Mutations in a minibinder designed against Solanum Orf147a

The target is Orf147a, a protein from Solanum, and the sequence used here may represent one domain of it.

Target sequence: MRGDREKVEWRKLIWSNYGAPKWLFILYLALNRRLSTKDRMAKWGVTSNLTCPLCQVEDEDIDHLFFACMFTAGIWKKLLAWQGIQRTGGKWHEEVQWVTTHMKSNTSKANVYRMVMAGTIYHVWIERNNRIFQFKQRNEEFMIRHIIRDVHGRGTHYGKIGNRLQELNVYP

The site is largely helical. It presents aromatic side chains, including Trp15, Phe25, Tyr28, Trp44, Trp125 and Phe133, alongside the basic Arg11, Lys22 and Arg34. The binder, a 76-residue miniprotein, meets it with its first and third helices.

Starting binder sequence: DELFDDAFEFMEDEAREFFSFLRERYGDRADRILDRFLRKLRSLRSRSSFSDFEEAGRYYIAYLDMLEEAFEELFR

Structure prediction before any mutation:
Amino acid sequence: MRGDREKVEWRKLIWSNYGAPKWLFILYLALNRRLSTKDRMAKWGVTSNLTCPLCQVEDEDIDHLFFACMFTAGIWKKLLAWQGIQRTGGKWHEEVQWVTTHMKSNTSKANVYRMVMAGTIYHVWIERNNRIFQFKQRNEEFMIRHIIRDVHGRGTHYGKIGNRLQELNVYP
Amino acid sequence: DELFDDAFEFMEDEAREFFSFLRERYGDRADRILDRFLRKLRSLRSRSSFSDFEEAGRYYIAYLDMLEEAFEELFR
């Protein structure tokens, strides 16, 4: 039976999220395992190269990208620490389970978490595409600063989360 | 060309699924904007020539850009 799926409230990750619509679209595809990762592209005959362009070590699938990959795990761990959360990222289903269990409420902290998650997934996906198609790449530090900047830029339009974002601005 | 037809149909199906999800909140407006987006996408597809993975990737990036425009219209 599909018991685990019946207890995951992934629809709220989209509807209760201050992220940009394009972030939410990519998150929606990830939640439904419909991103065009290399394992899926190989099924279409478009590529025979399965190697993740971010780490260049392991084959790419959604569990690798979010967040077993050494590159993306490093980014996510620092963004979690930035929010005061001491955890290491896992595979995709574990990340979805965690957010729907611990960050489902309408508090400022939970809303910022869901927003940062959507922004992180979007920017990881865009960076992966940039490396494959445009031969442009960014390092972890650039990615982290870019995600934080986008979250702040968007979040300033929402008073409910603005105070929480200001708290994050004073450290480390 | 036939190798990319499945990928293109997949992309259109993904957009339809997401707009069907969005219809829950935005009603028939989501349908109208989706229809316009799909017409633009099919027009781009008919003007495009695909010879390798890089060209398919450029098409996917254009798809994302056009989709963002559709979102901006819907959420306006």
């Amino acid at each position: 039976m599909r018991g685990d799926r019946e207890k995951v409230e992934w629809r709220k990750l989209i509807w209760s999220n201050y992220g940009a619509p394009k972030w939410l679209f990519i998150l929606y595809l990830a939640l439904n395992r419909r991103l065009s990762t290399k394992d899926r592209m190989a099924k279409w005959g478009v590529t025979s190269n399965l190697t993740c362009p971010l780490c260049q070590v392991e084959d790419e699938d959604i569990d690798h990208l979010f967040f077993a990959c050494m590159f993306t795990a490093g980014i996510w761990k620092k963004l979690l620490a930035w929010q005061g959360i001491q955890r290491t990222g896992g595979k995709w289903h574990e990340e979805v389970q965690w957010v729907t269990t611990h960050m489902k409420s309408n508090t400022s902290k939970a809303n910022v978490y869901r927003m940062v998650m959507a922004g992180t997934i979007y920017h990881v996906w865009i960076e992966r595409n940039n490396r494959i198609f445009q031969f442009k790449q960014r390092n972890e530090e650039f990615m982290i600063r870019h995600i934080i900047r986008d979250v702040h830029g968007r979040g300033t339009h929402y008073g409910k989360i603005g105070n929480r974002l200001q708290e994050l601005n004073v450290y480390p | 060309d036939e190798l990319f037809d499945d990928a293109f149909e997949f992309m259109e199906d993904e957009a339809r699924e997401f707009f069907s999800f969005l219809r829950e909140r935005y009603g028939d407006r989501a349908d109208r904007i989706l229809d316009r987006f799909l017409r633009k996408l099919r027009s781009l597809r008919s003007r495009s020539s695909f010879s390798d993975f890089e060209e398919a990737g450029r098409y996917y990036i254009a798809y994302l850009d056009m989709l963002e425009e559709a979102f901006e219209e819907l959420f306006r």

All structures and outcomes below are model predictions, and none has been checked by experiment. Each trial alters the working design, meaning the best one so far.

Trial 1 mutates the binder's glutamate 68 to leucine, replacing a third-helix residue that lies against target Lys22 and forms a salt bridge with it. Predicted affinity is essentially unchanged, and the working design stays. Leucine still touches Lys22, so the charge pair appears dispensable in this setting, though contacts also shift elsewhere.

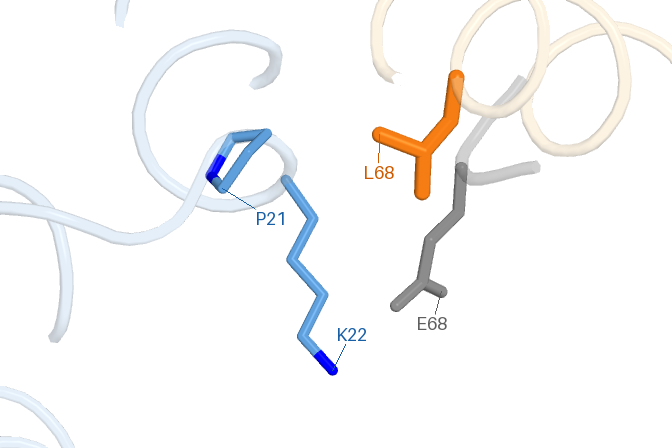
Glutamate 68 to leucine beside target Pro21 and Lys22, with the old side chain gray, the new one orange and target residues blue. Here and below, any dashes link polar atoms that lie close in one sampled model; some don't hold up in repeat predictions, and the text doesn't count them.

Trial 2 changes phenylalanine 71 to tyrosine on the same helix, where the ring rests on target Pro21, Lys22 and Phe25. The variant scores below the working design. It has no reliably modelled placement, so one can only infer that a hydroxyl suits this largely nonpolar contact poorly.

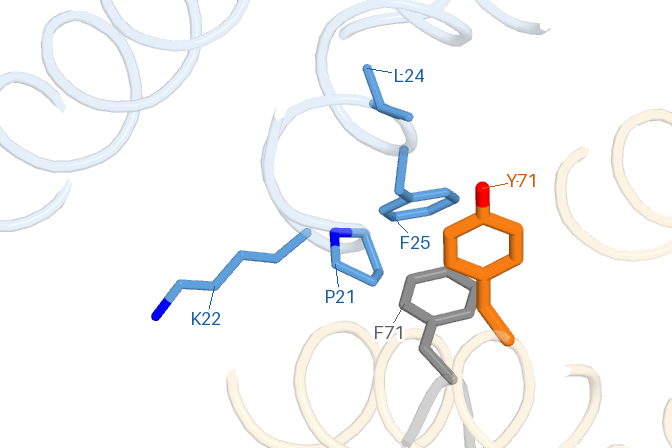
Phenylalanine 71 to tyrosine, with target Pro21, Lys22, Leu24 and Phe25.

Trial 3 takes tyrosine 63 to phenylalanine, at another third-helix position touching target Phe25. The result is a predicted loss, with an uncertain binding geometry. The hydroxyl has no identified partner on the target, so the contacts do not explain its apparent value.

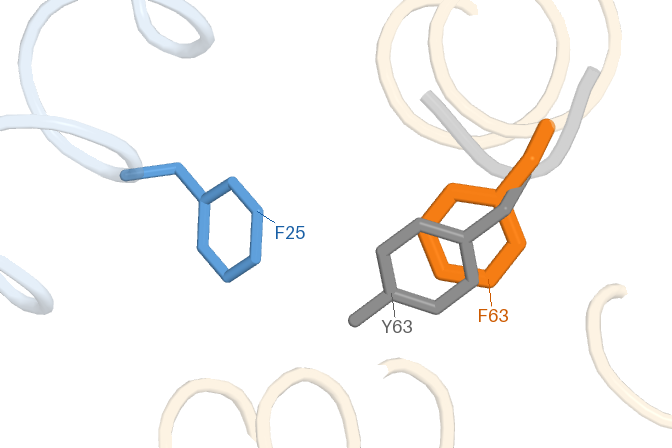
Tyrosine 63 to phenylalanine, with target Phe25.

In trial 4 the mutation is phenylalanine 53 to aspartate. This third-helix ring sits among target Met41, Val46, Ile132 and Phe133. The variant underperforms in silico and cannot be placed with confidence. In this design, a short, charged group probably substitutes poorly within a hydrophobic cluster.

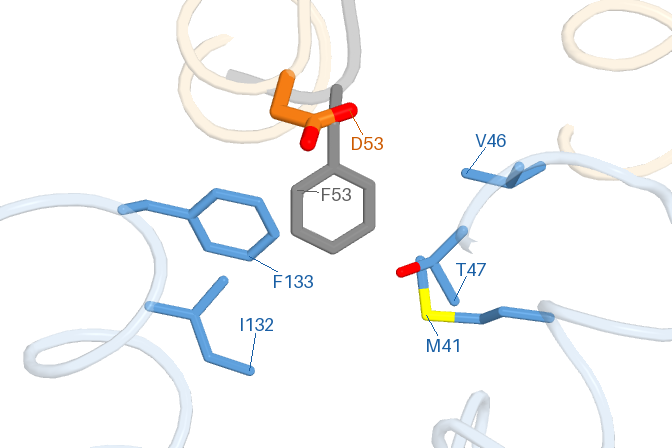
Phenylalanine 53 to aspartate, with target Met41, Val46, Thr47, Ile132 and Phe133.

Trial 5 converts leucine 3 to threonine at the start of the first helix, which only grazes target Trp44 and Gly45. Predicted affinity falls, and no dependable complex emerges. So faint a contact explains little, although threonine's lower helix propensity may contribute.

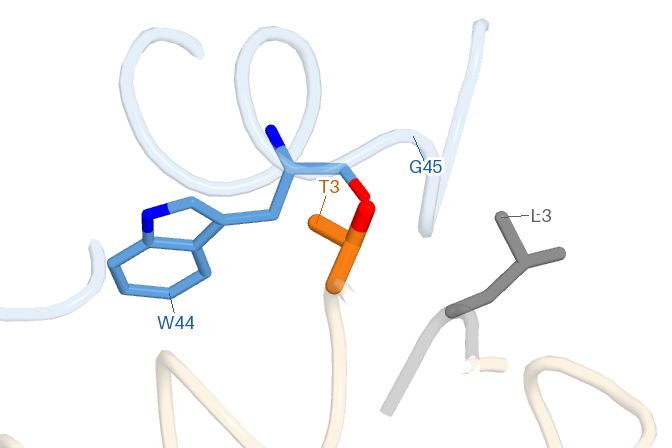
Leucine 3 to threonine, with target Trp44 and Gly45.

Trial 6 mutates tyrosine 60 to arginine, exchanging a third-helix residue that both lies against target Trp125 and hydrogen bonds to it. By the model, the variant is less likely to bind. Its position on the target is unresolved, but a flexible cation plausibly cannot reproduce the fit of a ring with a hydroxyl.

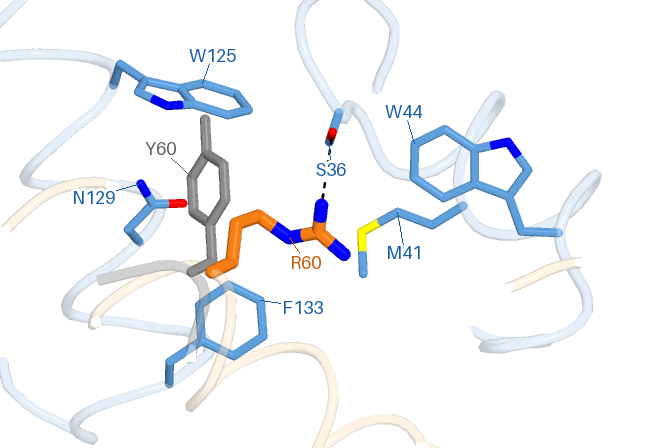
Tyrosine 60 to arginine, with target Ser36, Met41, Trp44, Trp125, Asn129 and Phe133.

Trial 7 changes phenylalanine 53 to leucine, again at the cluster around target Val46 and Phe133. This variant also scores below the working design, with no trustworthy geometry. Hydrophobicity alone seems insufficient while the position contacts the whole cluster, perhaps because leucine fills less of it.

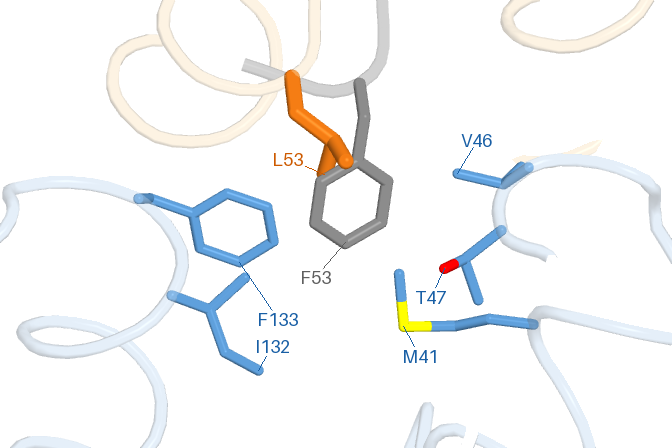
Phenylalanine 53 to leucine, with target Met41, Val46, Thr47, Ile132 and Phe133.

Trial 8 takes phenylalanine 21 to tryptophan. The original first-helix ring nestles among target Trp10, Arg11, Ile14, Trp15 and Tyr28. A predicted loss follows, and the model finds no convincing arrangement. The pocket may be too snug for the larger indole.

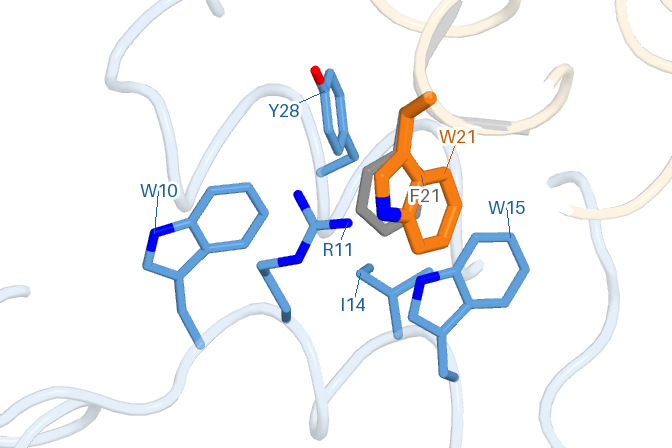
Phenylalanine 21 to tryptophan, superimposed on the earlier design's pose, with target Trp10, Arg11, Ile14, Trp15 and Tyr28.

Trial 9 mutates glutamate 14 to aspartate, shortening a first-helix residue that touches target Leu29 and forms a salt bridge with Arg34. Predicted affinity rises sharply, and the variant becomes the working design. Aspartate keeps both interactions, while binder Phe10 loses contact with Arg34 and binder Glu17 loses its salt bridge to it. The shorter side chain may hold the charge pair with less freedom, though the contacts alone do not explain so large a gain.

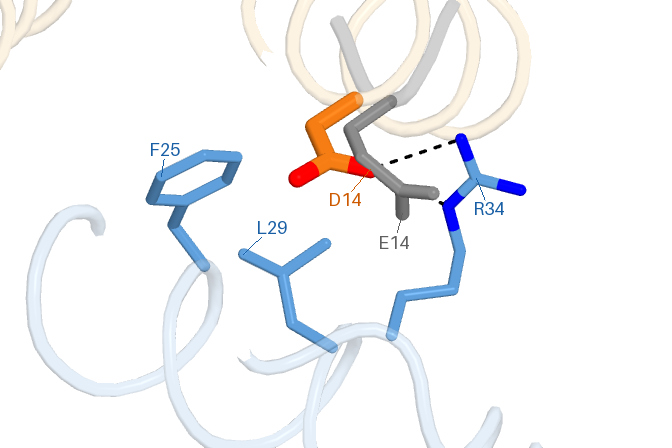
Glutamate 14 to aspartate, with target Phe25, Leu29 and Arg34.

Trial 10 changes aspartate 6 to lysine, at a first-helix position with no persistent target contact. The variant outperforms the working design in silico, and the mutation is carried forward. Lysine makes no lasting contact either. Elsewhere, binder Tyr26 meets target Trp15, binder Glu54 forms a backbone-to-backbone hydrogen bond with Phe133, and binder Asp65 pairs with Lys22, while some packing is lost, including binder Ala7 on Trp44. The benefit is presumably indirect, perhaps from easing repulsion along an acidic helix.

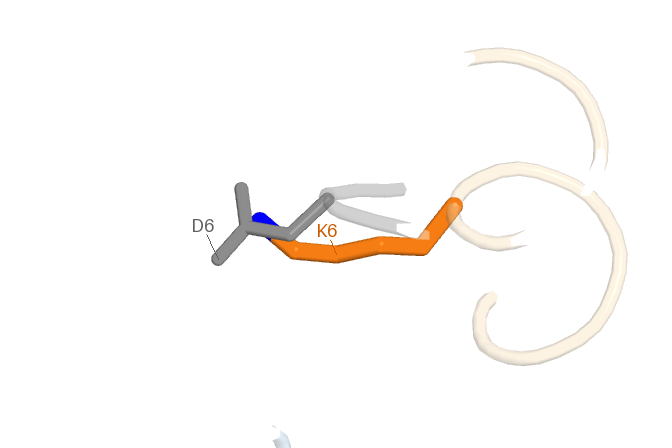
Aspartate 6 to lysine, with no target residue close enough to draw.

Trial 11 converts aspartate 52 to asparagine in a binder loop that has no stable hold on the target at this position. The two designs score about level, so aspartate stays. Asparagine also remains unengaged, although neighbouring Phe53 now touches target Phe135. This charge seems to matter little.

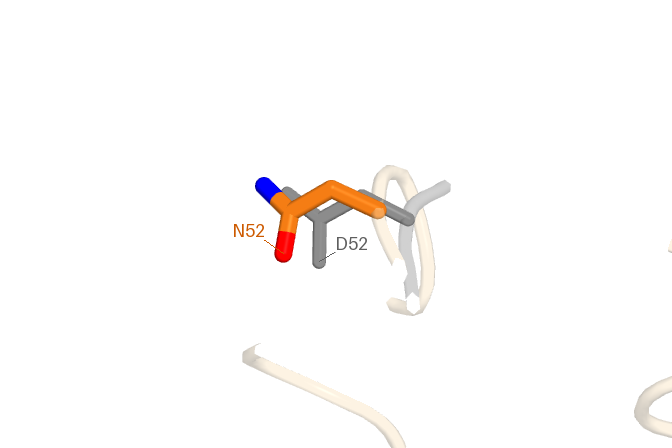
Aspartate 52 to asparagine, with no target residue near enough to show.

Trial 12 repeats glutamate 68 to leucine in the current working design, where the glutamate touches target Pro21 and Lys22 and hydrogen bonds to the Lys22 backbone. This time the predicted loss is large. Leucine retains only the packing against Lys22, and binder Glu54 loses its hydrogen bonds to Phe133 and Gln134. The contrast with trial 1 suggests that the glutamate matters once it engages the target backbone, which leucine's side chain cannot do.

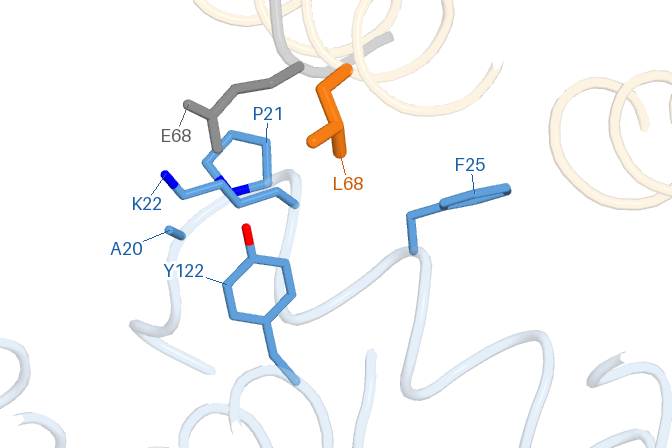
Glutamate 68 to leucine, with target Ala20, Pro21, Lys22, Phe25 and Tyr122.

Trial 13 mutates phenylalanine 53 to glutamate, at a position that now touches only target Phe133. Predicted affinity holds roughly steady, and the working design is retained. Glutamate also lies against Phe133, joined by binder Ala56 and Tyr60, while Glu54 loses its backbone hydrogen bonds. The losses in trials 4 and 7 probably reflect the earlier geometry, in which the ring occupied a broader cluster.

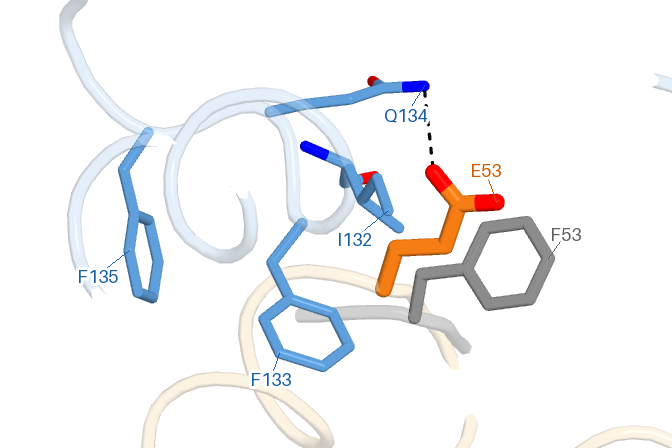
Phenylalanine 53 to glutamate, with target Ile132, Phe133, Gln134 and Phe135.

Trial 14 takes phenylalanine 71 to aspartate, replacing a ring that now rests on target Pro21 alone. The variant scores far below the working design. Aspartate scarcely reaches the proline, and binder Leu22 and Tyr26 lose contact with target Trp15. Together with the tyrosine result, this suggests a preference for a wholly nonpolar ring.

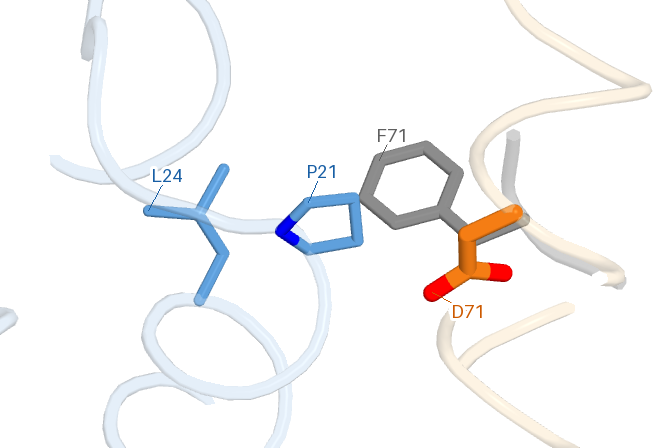
Phenylalanine 71 to aspartate, with target Pro21 and Leu24.

Trial 15 changes aspartate 14 to glutamate, restoring the original residue where aspartate touches target Phe25 and Leu29 and pairs with Arg34. The model rates this variant much less likely to bind. Glutamate keeps Leu29 but gives up Phe25 and the salt bridge, hydrogen bonding to target Ser36 as binder Glu17 takes over the pairing with Arg34. Mirroring trial 9, this implies that side-chain length matters as well as charge.

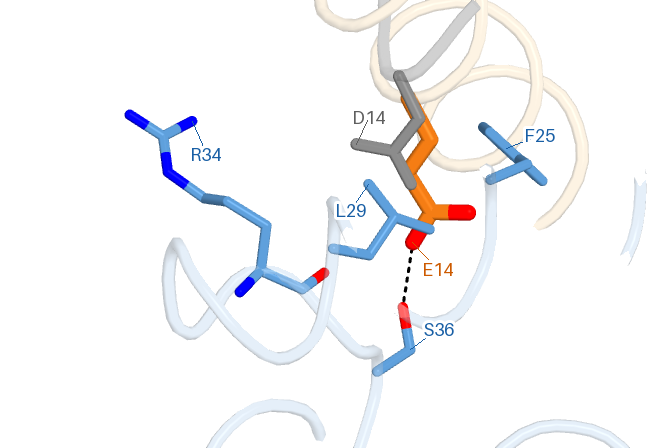
Aspartate 14 to glutamate, with target Phe25, Leu29, Arg34 and Ser36.

Trial 16 converts isoleucine 61 to threonine, at a third-helix position that merely brushes target Ile126. There is no clear predicted gain or loss, and isoleucine stays. Threonine is similarly marginal, grazing Phe135. New packing near target Asn129, Phe133 and Gln134 may offset the loss of the binder's Glu54 hydrogen bonds and Asp65 salt bridge.

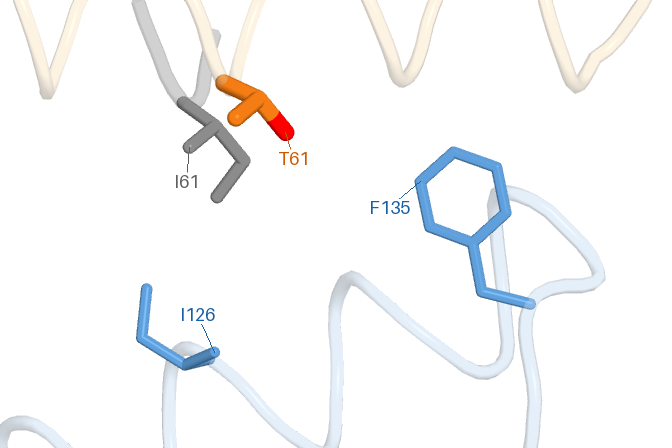
Isoleucine 61 to threonine, with target Ile126 and Phe135.

Trial 17 mutates glycine 57 to aspartate, where the third helix lightly touches target Phe133 and Gln134. The variant underperforms in silico and is set aside. Aspartate contacts both residues and hydrogen bonds to Gln134, but binder Glu54 loses its own bond to that residue. The added side chain may crowd a close approach, or cost more to desolvate than its bond repays.

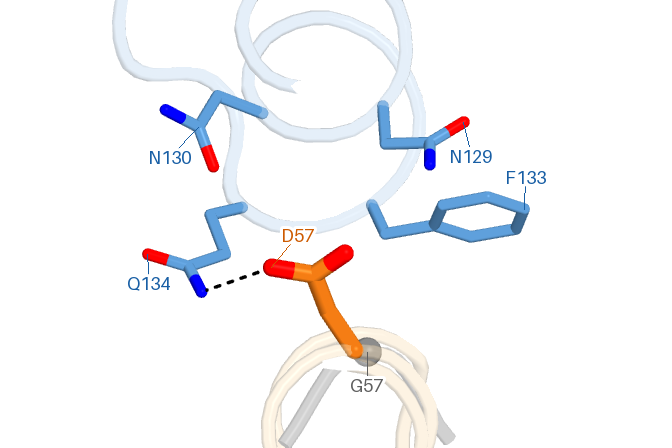
Glycine 57 to aspartate, with target Asn129, Asn130, Phe133 and Gln134.

The best design overall combines glutamate 14 to aspartate with aspartate 6 to lysine. It scores far above the starting binder, and its interface is modelled with confidence.

Final binder sequence: DELFDKAFEFMEDDAREFFSFLRERYGDRADRILDRFLRKLRSLRSRSSFSDFEEAGRYYIAYLDMLEEAFEELFR

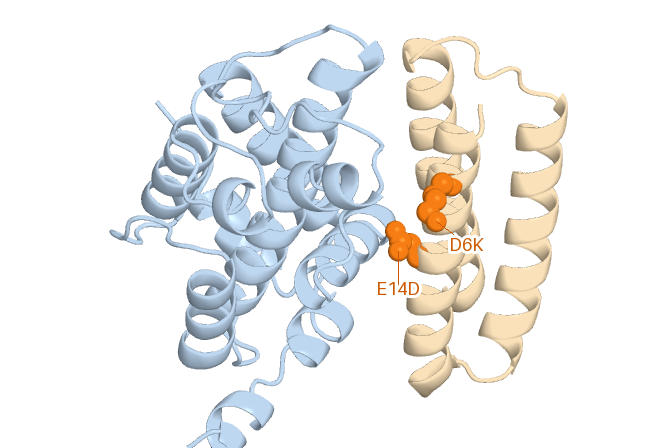
The whole final complex, with the target pale blue, the binder pale orange and the side chains that differ from the start as orange spheres.

For this target, the predictions favor a binder that sets aromatic rings against nonpolar surfaces and places acids precisely beside basic residues. On the first helix, position 14 wants the short aspartate against target Arg34, and position 21 wants phenylalanine in the pocket bounded by Trp10, Trp15 and Tyr28. Leucine is preferred to threonine at position 3, and lysine to aspartate at position 6, apparently indirectly. On the third helix, the model favors Tyr60 against target Trp125, Tyr63 against Phe25, Glu68 at the Lys22 backbone and Phe71 over Pro21. Binder Phe18, Leu64 and Leu67 also cover Phe25, and binder Glu24 pairs with Arg11, though these positions are untested.

The predictions argue against lengthening the acid at 14, enlarging the ring at 21, adding polarity at 71, removing it at 63 or 68, or introducing arginine at 60 or aspartate at 57. Positions 52 and 61 tolerate the mutations tried, while tolerance at 53 seems to depend on how much of the target it touches.